User: The target is PirA: MSNNIKHETDYSHDWTVEPNGGVTEVDSKHTPIIPEVGRSVDIENTGRGELTIQYQWGAPFMAGGWKVAKSHVVQRDETYHLQRPDNAFYHQRIVVINNGASRGFCTIYYH

The starting antibody Fv is: VH: EVKLEESGGGLVQPGGSMKLSCVASGFTFSDYYINWVRQSPEKGLEWVAEILVSSKGDVTYYAESVKGRFTISSDKSKRSVYLQMNNLRAEDTGIYFCSLEIDVYDYWGQGTLVTVSS VL: QAVVTQESALTTSPGETVTLTCRSSTGAISTTRPVNWVQEKPDHLFTGLIGGGNDRVPGVPARFSGSLIGDKAALTITGAQTDDEAIYFCALRSNKRMVFGGGTKLTVL

Modelled complex:
């Protein structure tokens, strides 16, 4: 029997994150006229090293710059629930950051 | 060029102790993973221990067969990793390799022979 | 605990394509839990070949490739050469440990 955690929203995607400061955008939503709330995800860190998952946001018509709404360090073999912020945003994304020497591997489950 | 060099192997009696060294060079990351792996004719390749060398503190993992007897450590200034082996048994006999992972790529040293025999 | 299984021996001829397989008893091998492949030549010379499931270590010839076939990892040598005669190990990282297969002795006749 598998040790996999099953989630009711049933969408997932496997991601890699380049080592040494690599950043992978695993979700984004851009609603520049009417801000919207995002979605929650679970992250399963299947790689060798820790990963950092962040919810980020931007204002409408903003050049550059993402701001961090939530951040968590996901340990090796940890599954973590990143709850969406209650705030509505014009621009929002979820990123996974890898500052380690080994390539990052994770599965994101979208809700 | 990534290079690894093991040293410190030799002949030791059962119950004895020995310390192996692994010097790693040719990369610039401050955090990196080193594994000790041993090879014997009877068991093939067997993972022994892992260390994440990190400025935030080292993290170590051990095979169940060596837990409590072996200790892996680092000297970051020398880019060296050590394997302290205590209470050695005949089944610990083998060629001990260190390996380094950069990204997804493994690099291996030449090995150092450990013989545990009466 | 997981057991990683490989063919004990395979025989091929120069120029032929041969595939070695690697399977975990728990079915853990996947795109996010890939295996690494390592070659052993005499005398105990270990060289990494494939990491991350299908990424060749720099300097490894293009005839070596990795893939995932169901829950098995595969190492394919396309156009085997006589100096590919060696023992090939796969390694799986899982649950804060590393597990090696028993190795496949490849003979090239």
């Amino acid at each position: 029997m598998s040790n996999n955690i099953k989630h009711e929203t049933d969408y997932s995607h496997d991601w890699t994150v380049e080592p040494n400061g690599g950043v992978t955008e695993v979700d984004s939503k851009h609603t520049p006229i009417i801000p919207e709330v995002g979605r929650s995800v679970d992250i399963e860190n299947t790689g060798r090293g820790e990963l950092t998952i962040q919810y980020q946001w931007g204002a409408p018509f903003m050049a550059g710059g993402w701001k961090v709404a939530k951040s968590h360090v996901v340990q090796r073999d940890e599954t973590y629930h990143l709850q969406r912020p209650d705030n509505a945003f014009y621009h929002q994304r979820i990123v996974v950051i890898n500052n380690g020497a080994s390539r990052g591997f994770c599965t994101i489950y979208y809700h | 060029e990534v290079k690894l060099e093991e040293s410190g192997g030799g002949l030791v009696q059962p119950g004895g102790s020995m310390k192996l060294s692994c010097v790693a060079s040719g990369f610039t990351f401050s955090d990196y993973y080193i594994n000790w792996v041993r090879q014997s004719p009877e068991k093939g390749l067997e993972w022994v221990a892992e260390i994440l060398v990190s400025s935030k503190g080292d993290v170590t993992y051990y095979a169940e067969s060596v837990k409590g007897r072996f200790t892996i450590s680092s000297d970051k200034s020398k880019r060296s990793v050590y394997l302290q082996m205590n209470n050695l048994r005949a089944e610990d006999t083998g060629i001990y390799f260190c390996s380094l992972e950069i990204d997804v790529y493994d690099y291996w040293g030449q090995g150092t022979l450990v013989t545990v025999s009466s | 605990q997981a057991v990683v299984t490989q063919e004990s021996a395979l025989t091929t001829s120069p120029g032929e394509t041969v595939t070695l397989t690697c399977r975990s008893s728990t079915g853990a091998i996947s795109t996010t839990r890939p295996v690494n492949w390592v070659q052993e030549k005499p005398d105990h010379l270990f060289t990494g070949l494939i990491g991350g499931g299908n990424d060749r270590v720099p300097g490894v010839p293009a005839r070596f490739s990795g893939s995932l076939i169901g829950d098995k990892a595969a190492l394919t040598i396309t156009g085997a050469q006589t100096d590919d005669e060696a023992i090939y190990f796969c390694a799986l990282r899982s649950n804060k440990r590393m597990v090696f297969g028993g190795g496949t002795k490849l003979t090239v006749l």

All structures and outcomes here are computed predictions, with no laboratory measurement behind them.

Numbering each chain sequentially, with H: for heavy, L: for light and no prefix for PirA, what does L:P34F do?

Advisor: L:P34F underperforms the start in silico by a wide margin. The proline in CDR-L1 rests against F105, whereas phenylalanine lies against G47. Nearby, L:T31 and L:T32 lose their contacts with D14, and the backbone hydrogen bond from L:T32 to T46 disappears. The bulky ring probably disturbs how the loop sits.

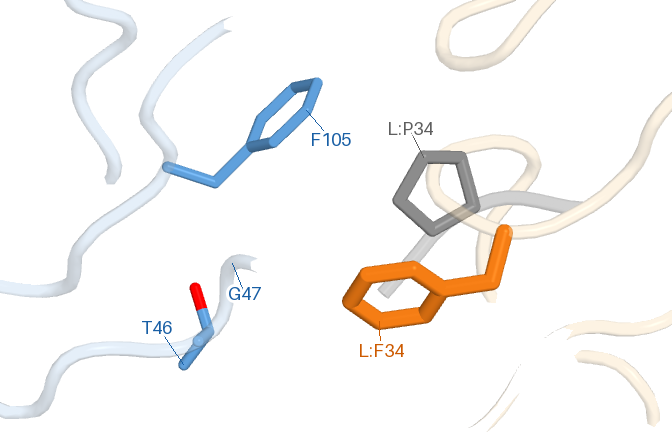
L:P34F beside T46, G47 and F105, with the old side chain gray, the new one orange and target residues blue. Only one of the repeated predictions is pictured each time, with dashes for its possible hydrogen bonds; the discussion ignores those that don't recur across predictions.

User: What about H:F29Q + H:D103E + L:T31H?

Advisor: This design is a poorer predicted binder than the start, and its pose shifts. In CDR-H3, H:D103 forms a salt bridge with R103 and backbone hydrogen bonds with A101 and R103. The longer glutamate instead touches A101 and hydrogen-bonds to S102. H:Q29 loses the phenylalanine's contact with N20, and L:H31 loses the threonine's hydrogen bond to D14. Any of these could contribute.

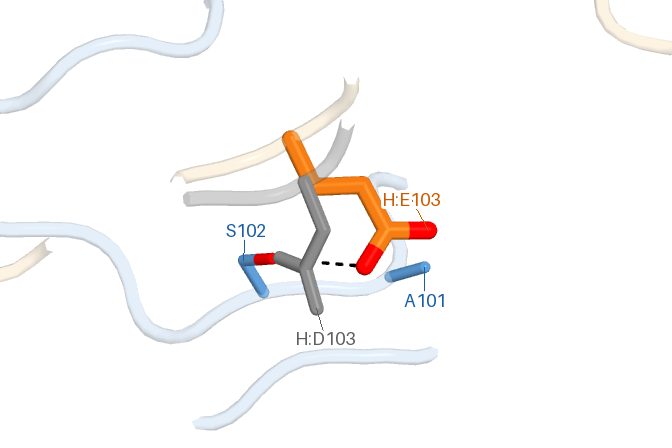
H:D103E near A101 and S102, with the old binder laid onto the new pose.

User: How does H:E50Q + H:D103Q + L:P34E fare?

Advisor: It falls far below the start in silico and cannot be placed reliably on PirA. The glutamines remove charges that paired H:E50, in CDR-H2, with R48 and R76, and H:D103 with R103. L:P34E puts a charge where proline met the hydrophobic F105. Each is a plausible cost, but their shares are unknown.

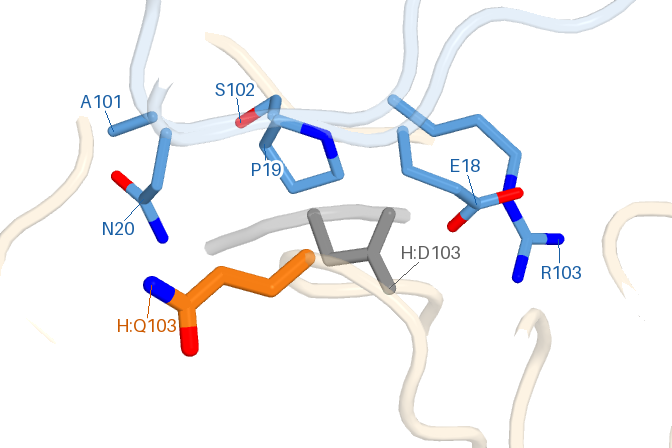
H:D103Q with E18, P19, N20, A101, S102 and R103.

User: And H:V104I alone?

Advisor: H:V104I makes a much poorer predicted binder than the start, with no dependable pose. The valine in CDR-H3 nestles against R103 and F105. Isoleucine is similarly hydrophobic and only one carbon larger, which suggests there is little spare room.

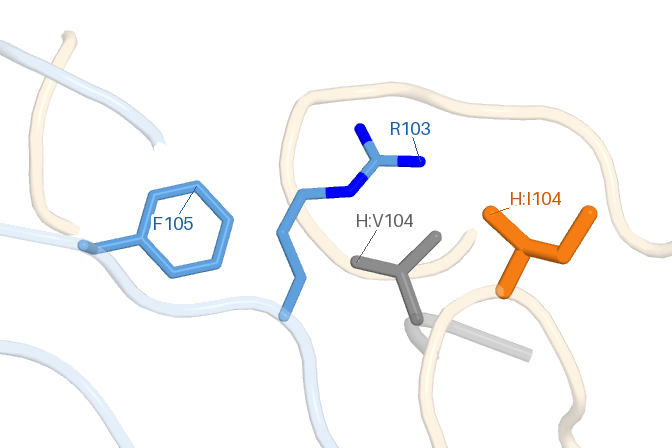
H:V104I beside R103 and F105, with the variant laid onto the earlier pose.

User: What happens with H:I34M + H:V104S + L:T32L?

Advisor: The design heavily underperforms the start in silico, and its placement is uncertain. Serine removes the valine's hydrophobic surface, while leucine replaces a small polar CDR-L1 residue that lay against D14 and T46. H:I34 had no stable contact with PirA. Lost packing at H:104 is one possible cause, though it is not isolated.

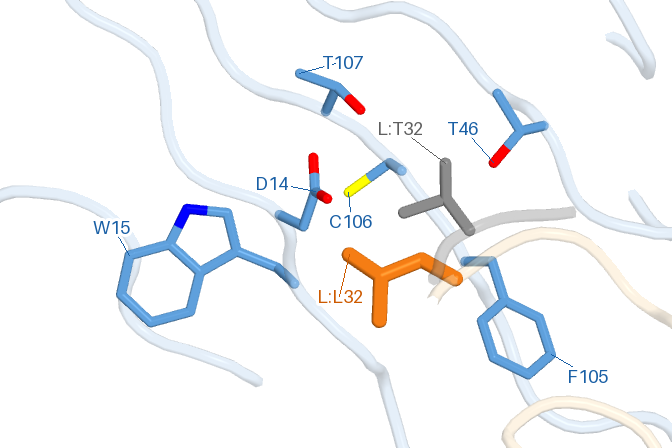
L:T32L near D14, T46, F105 and T107, with the variant laid onto the earlier pose.

User: What does H:Y33L + L:T32R + L:R93D give?

Advisor: It outperforms the start in silico and becomes the best design so far, so all three changes carry forward. In CDR-L3, L:R93 sat near the like charges of R48 and R76, and aspartate forms salt bridges with both. L:R32 keeps the backbone hydrogen bond to T46 while adding a salt bridge with E44 and a hydrogen bond to T107. In CDR-H1, H:L33 stays against R48 but leaves S102. The charges look better matched, although this design alone cannot credit any one change.

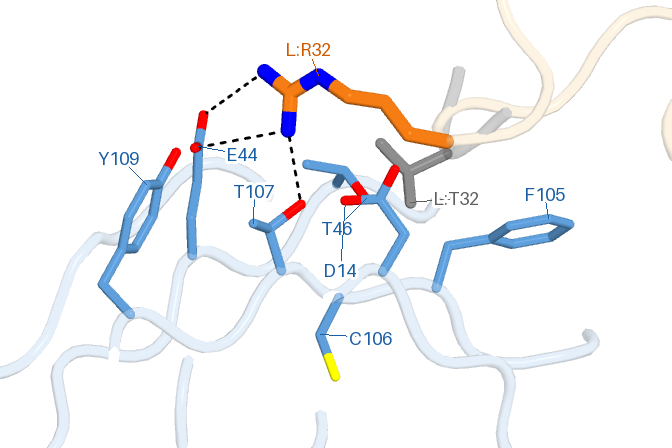
L:T32R among D14, E44, T46, F105, T107 and Y109.

User: From there, what does L:R32H do?

Advisor: L:R32H is a poorer predicted binder than the best design so far. Histidine hydrogen-bonds to D14 and T107 but gives up the salt bridge with E44. L:R33 also loses E44, and L:P34 comes away from R48 and F105. Arginine's reach and charge seem to suit this acidic patch, and it stays.

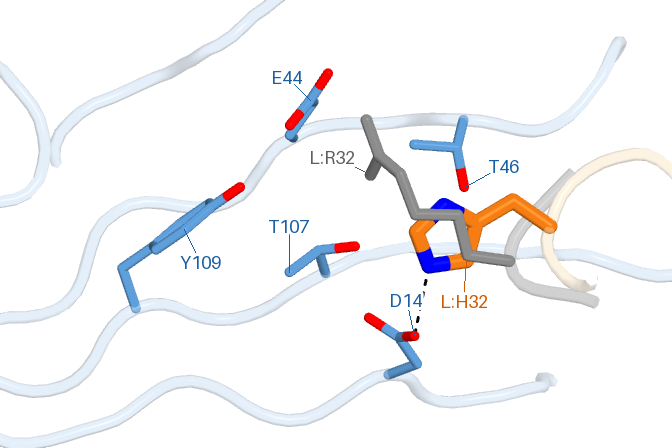
L:R32H with D14, E44, T46, T107 and Y109.

User: How about H:E101H?

Advisor: H:E101H gives a better predicted binder and is kept, making this the best design so far. The CDR-H3 glutamate formed a salt bridge with R48 and touched S102. Histidine lies against R48 and hydrogen-bonds to it. With the acidic H:E50 and L:D93 nearby, a polar ring may serve better than another negative charge. However, the light chain loses some contacts with E44 and R48, so the contacts do not fully explain the gain.

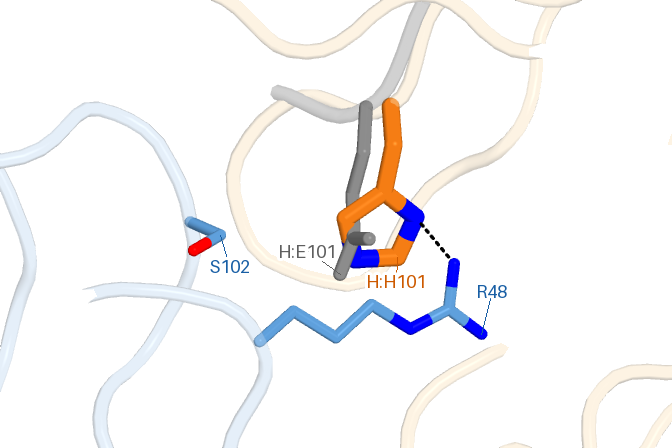
H:E101H beside R48 and S102.

User: What comes of H:D31N + L:D93E + L:K96Q?

Advisor: In silico, it underperforms the best design so far. L:D93 now rests against R48 and pairs with R76. Glutamate keeps that pairing but comes close to the negative D77, which may repel it. L:Q96 preserves the lysine's contacts with D77, and H:31 only grazes PirA with either side chain. Repulsion is a reasonable suspect, without being isolated.

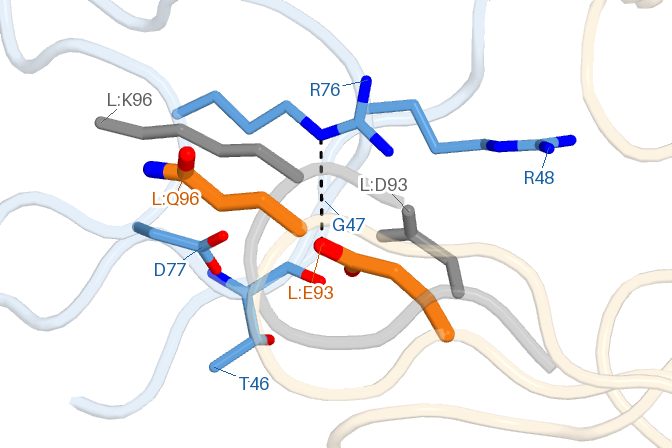
L:D93E + L:K96Q near T46, G47, R48, R76 and D77.

User: And L:D93R by itself?

Advisor: L:D93R is about level with the best design so far in silico, and aspartate stays. Arginine sits near the like charge of R76, but gains a salt bridge with D77 and a hydrogen bond to the G47 backbone, which may compensate. This patch apparently offers a partner for either charge, so the earlier three-change gain cannot simply be assigned to L:R93D.

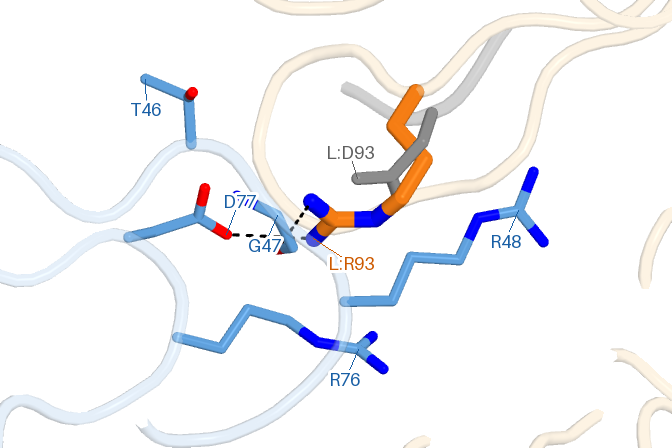
L:D93R with T46, G47, R48, R76 and D77.

User: How does H:L52K + H:H101E + L:G53I compare?

Advisor: It is a far poorer predicted binder than the best design so far. H:H101E restores the salt bridge with R48 but undoes a favorable change, which probably explains part of the drop. H:K52 in CDR-H2 only skims G49 and E50, and L:53 in CDR-L2 has no lasting contact before or after. The contacts do not explain why the loss is so large.

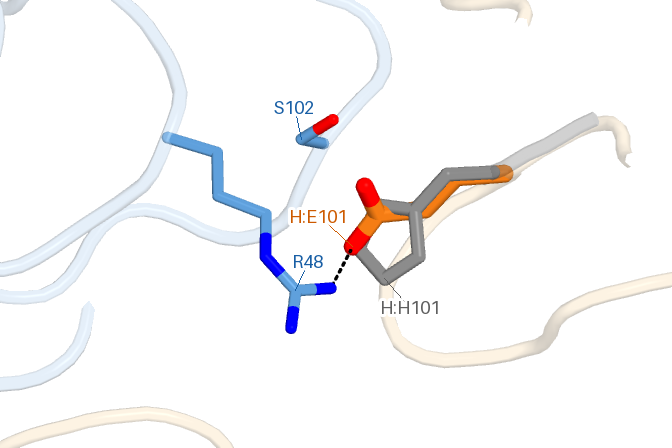
H:H101E beside R48 and S102.

User: What does H:L33Y do alone?

Advisor: H:L33Y underperforms the best design so far in silico. Tyrosine keeps the leucine's contact with R48 and adds A101 and S102, while H:H101 and H:D103 gain hydrogen bonds to S102. H:F29, however, loses A101. The smaller leucine may let the loop sit better, and extra contacts evidently do not guarantee a better prediction.

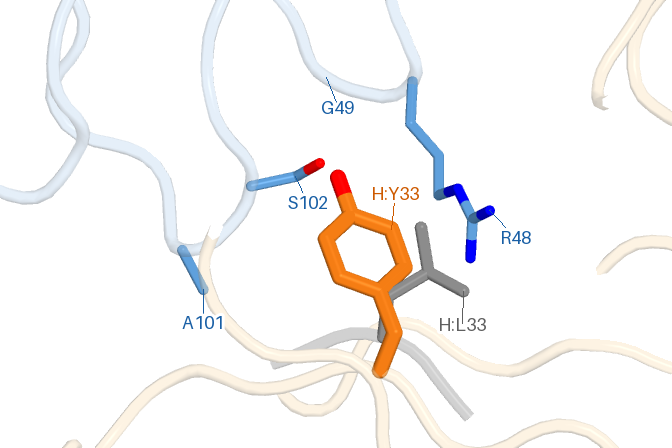
H:L33Y among R48, G49, A101 and S102.

User: What about H:L33Y + H:I34M + L:D93R?

Advisor: Together they make a much poorer predicted binder than the best design so far. Tyrosine touches R48 and S102 and hydrogen-bonds to the G49 backbone, and H:F29 again loses A101. L:R93 again pairs with D77 while lying near R76. The drop exceeds what those two changes suggest separately, so either they combine badly or H:M34, which makes no stable contact with PirA, acts indirectly.

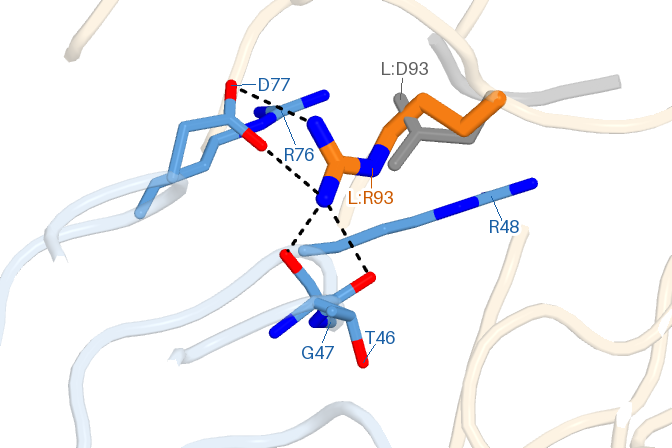
L:D93R near T46, G47, R48, R76 and D77.

User: How does H:Y32P + H:D103R + L:D93E do?

Advisor: It greatly underperforms the best design so far in silico. H:R103 keeps the backbone hydrogen bonds, but places a positive charge beside the target's R103 where there was a salt bridge, and H:V104 loses F105. Proline removes a faint contact with A101 and may constrain CDR-H1, while L:E93 again approaches D77. Charge repulsion probably contributes.

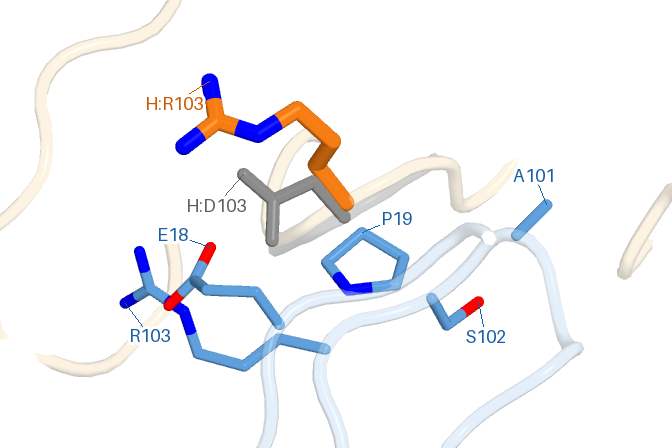
H:D103R with the target's E18, P19, A101, S102 and R103.

User: And H:F29L + H:D103T + L:M98F?

Advisor: This is a far poorer predicted binder than the best design so far, with no trustworthy pose. Threonine cannot form the aspartate's salt bridge with R103, and leucine removes the CDR-H1 ring that lay against N20 and A101. Phenylalanine adds bulk in CDR-L3 where methionine just brushed R48. Their effects cannot be separated.

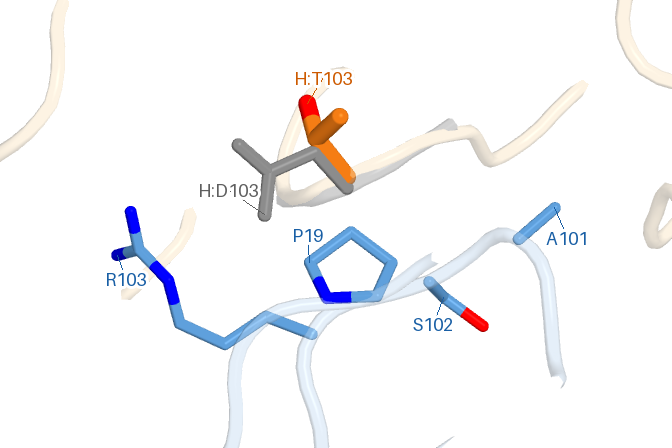
H:D103T near P19, A101, S102 and R103.

User: Which design is best overall?

Advisor: The design carrying H:Y33L + H:E101H + L:T32R + L:R93D is best. It far outperforms the start in silico, and its interface is predicted with moderate confidence.

Its sequence is: VH: EVKLEESGGGLVQPGGSMKLSCVASGFTFSDYLINWVRQSPEKGLEWVAEILVSSKGDVTYYAESVKGRFTISSDKSKRSVYLQMNNLRAEDTGIYFCSLHIDVYDYWGQGTLVTVSS VL: QAVVTQESALTTSPGETVTLTCRSSTGAISTRRPVNWVQEKPDHLFTGLIGGGNDRVPGVPARFSGSLIGDKAALTITGAQTDDEAIYFCALDSNKRMVFGGGTKLTVL

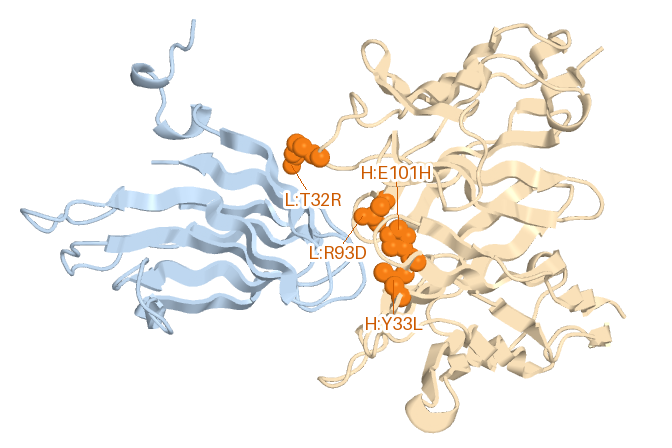
The whole final complex, with PirA pale blue, the binder pale orange and side chains that differ from the start as orange spheres.

User: What does PirA want from a binder?

Advisor: The predictions favor suitable partners for three target arginines. R48 is met by leucine at H:33 and histidine at H:101, preferred over tyrosine and glutamate respectively. R76 pairs with H:E50 and L:D93 and rests against H:Y61, though arginine does about as well at L:93. R103 pairs with L:D55 and H:D103, whose backbone also bonds to the target. Every design replacing H:D103 underperforms in silico, although each has other changes too.

In CDR-L1, the predictions favor a long positive side chain at L:32 reaching E44, alongside L:R33 pairing with D77. Against F105 they favor compact hydrophobic residues, valine at H:104 and proline at L:34. They argue against enlarging either of those and, less certainly, against removing the H:F29 ring or extending an acid from L:93 toward D77.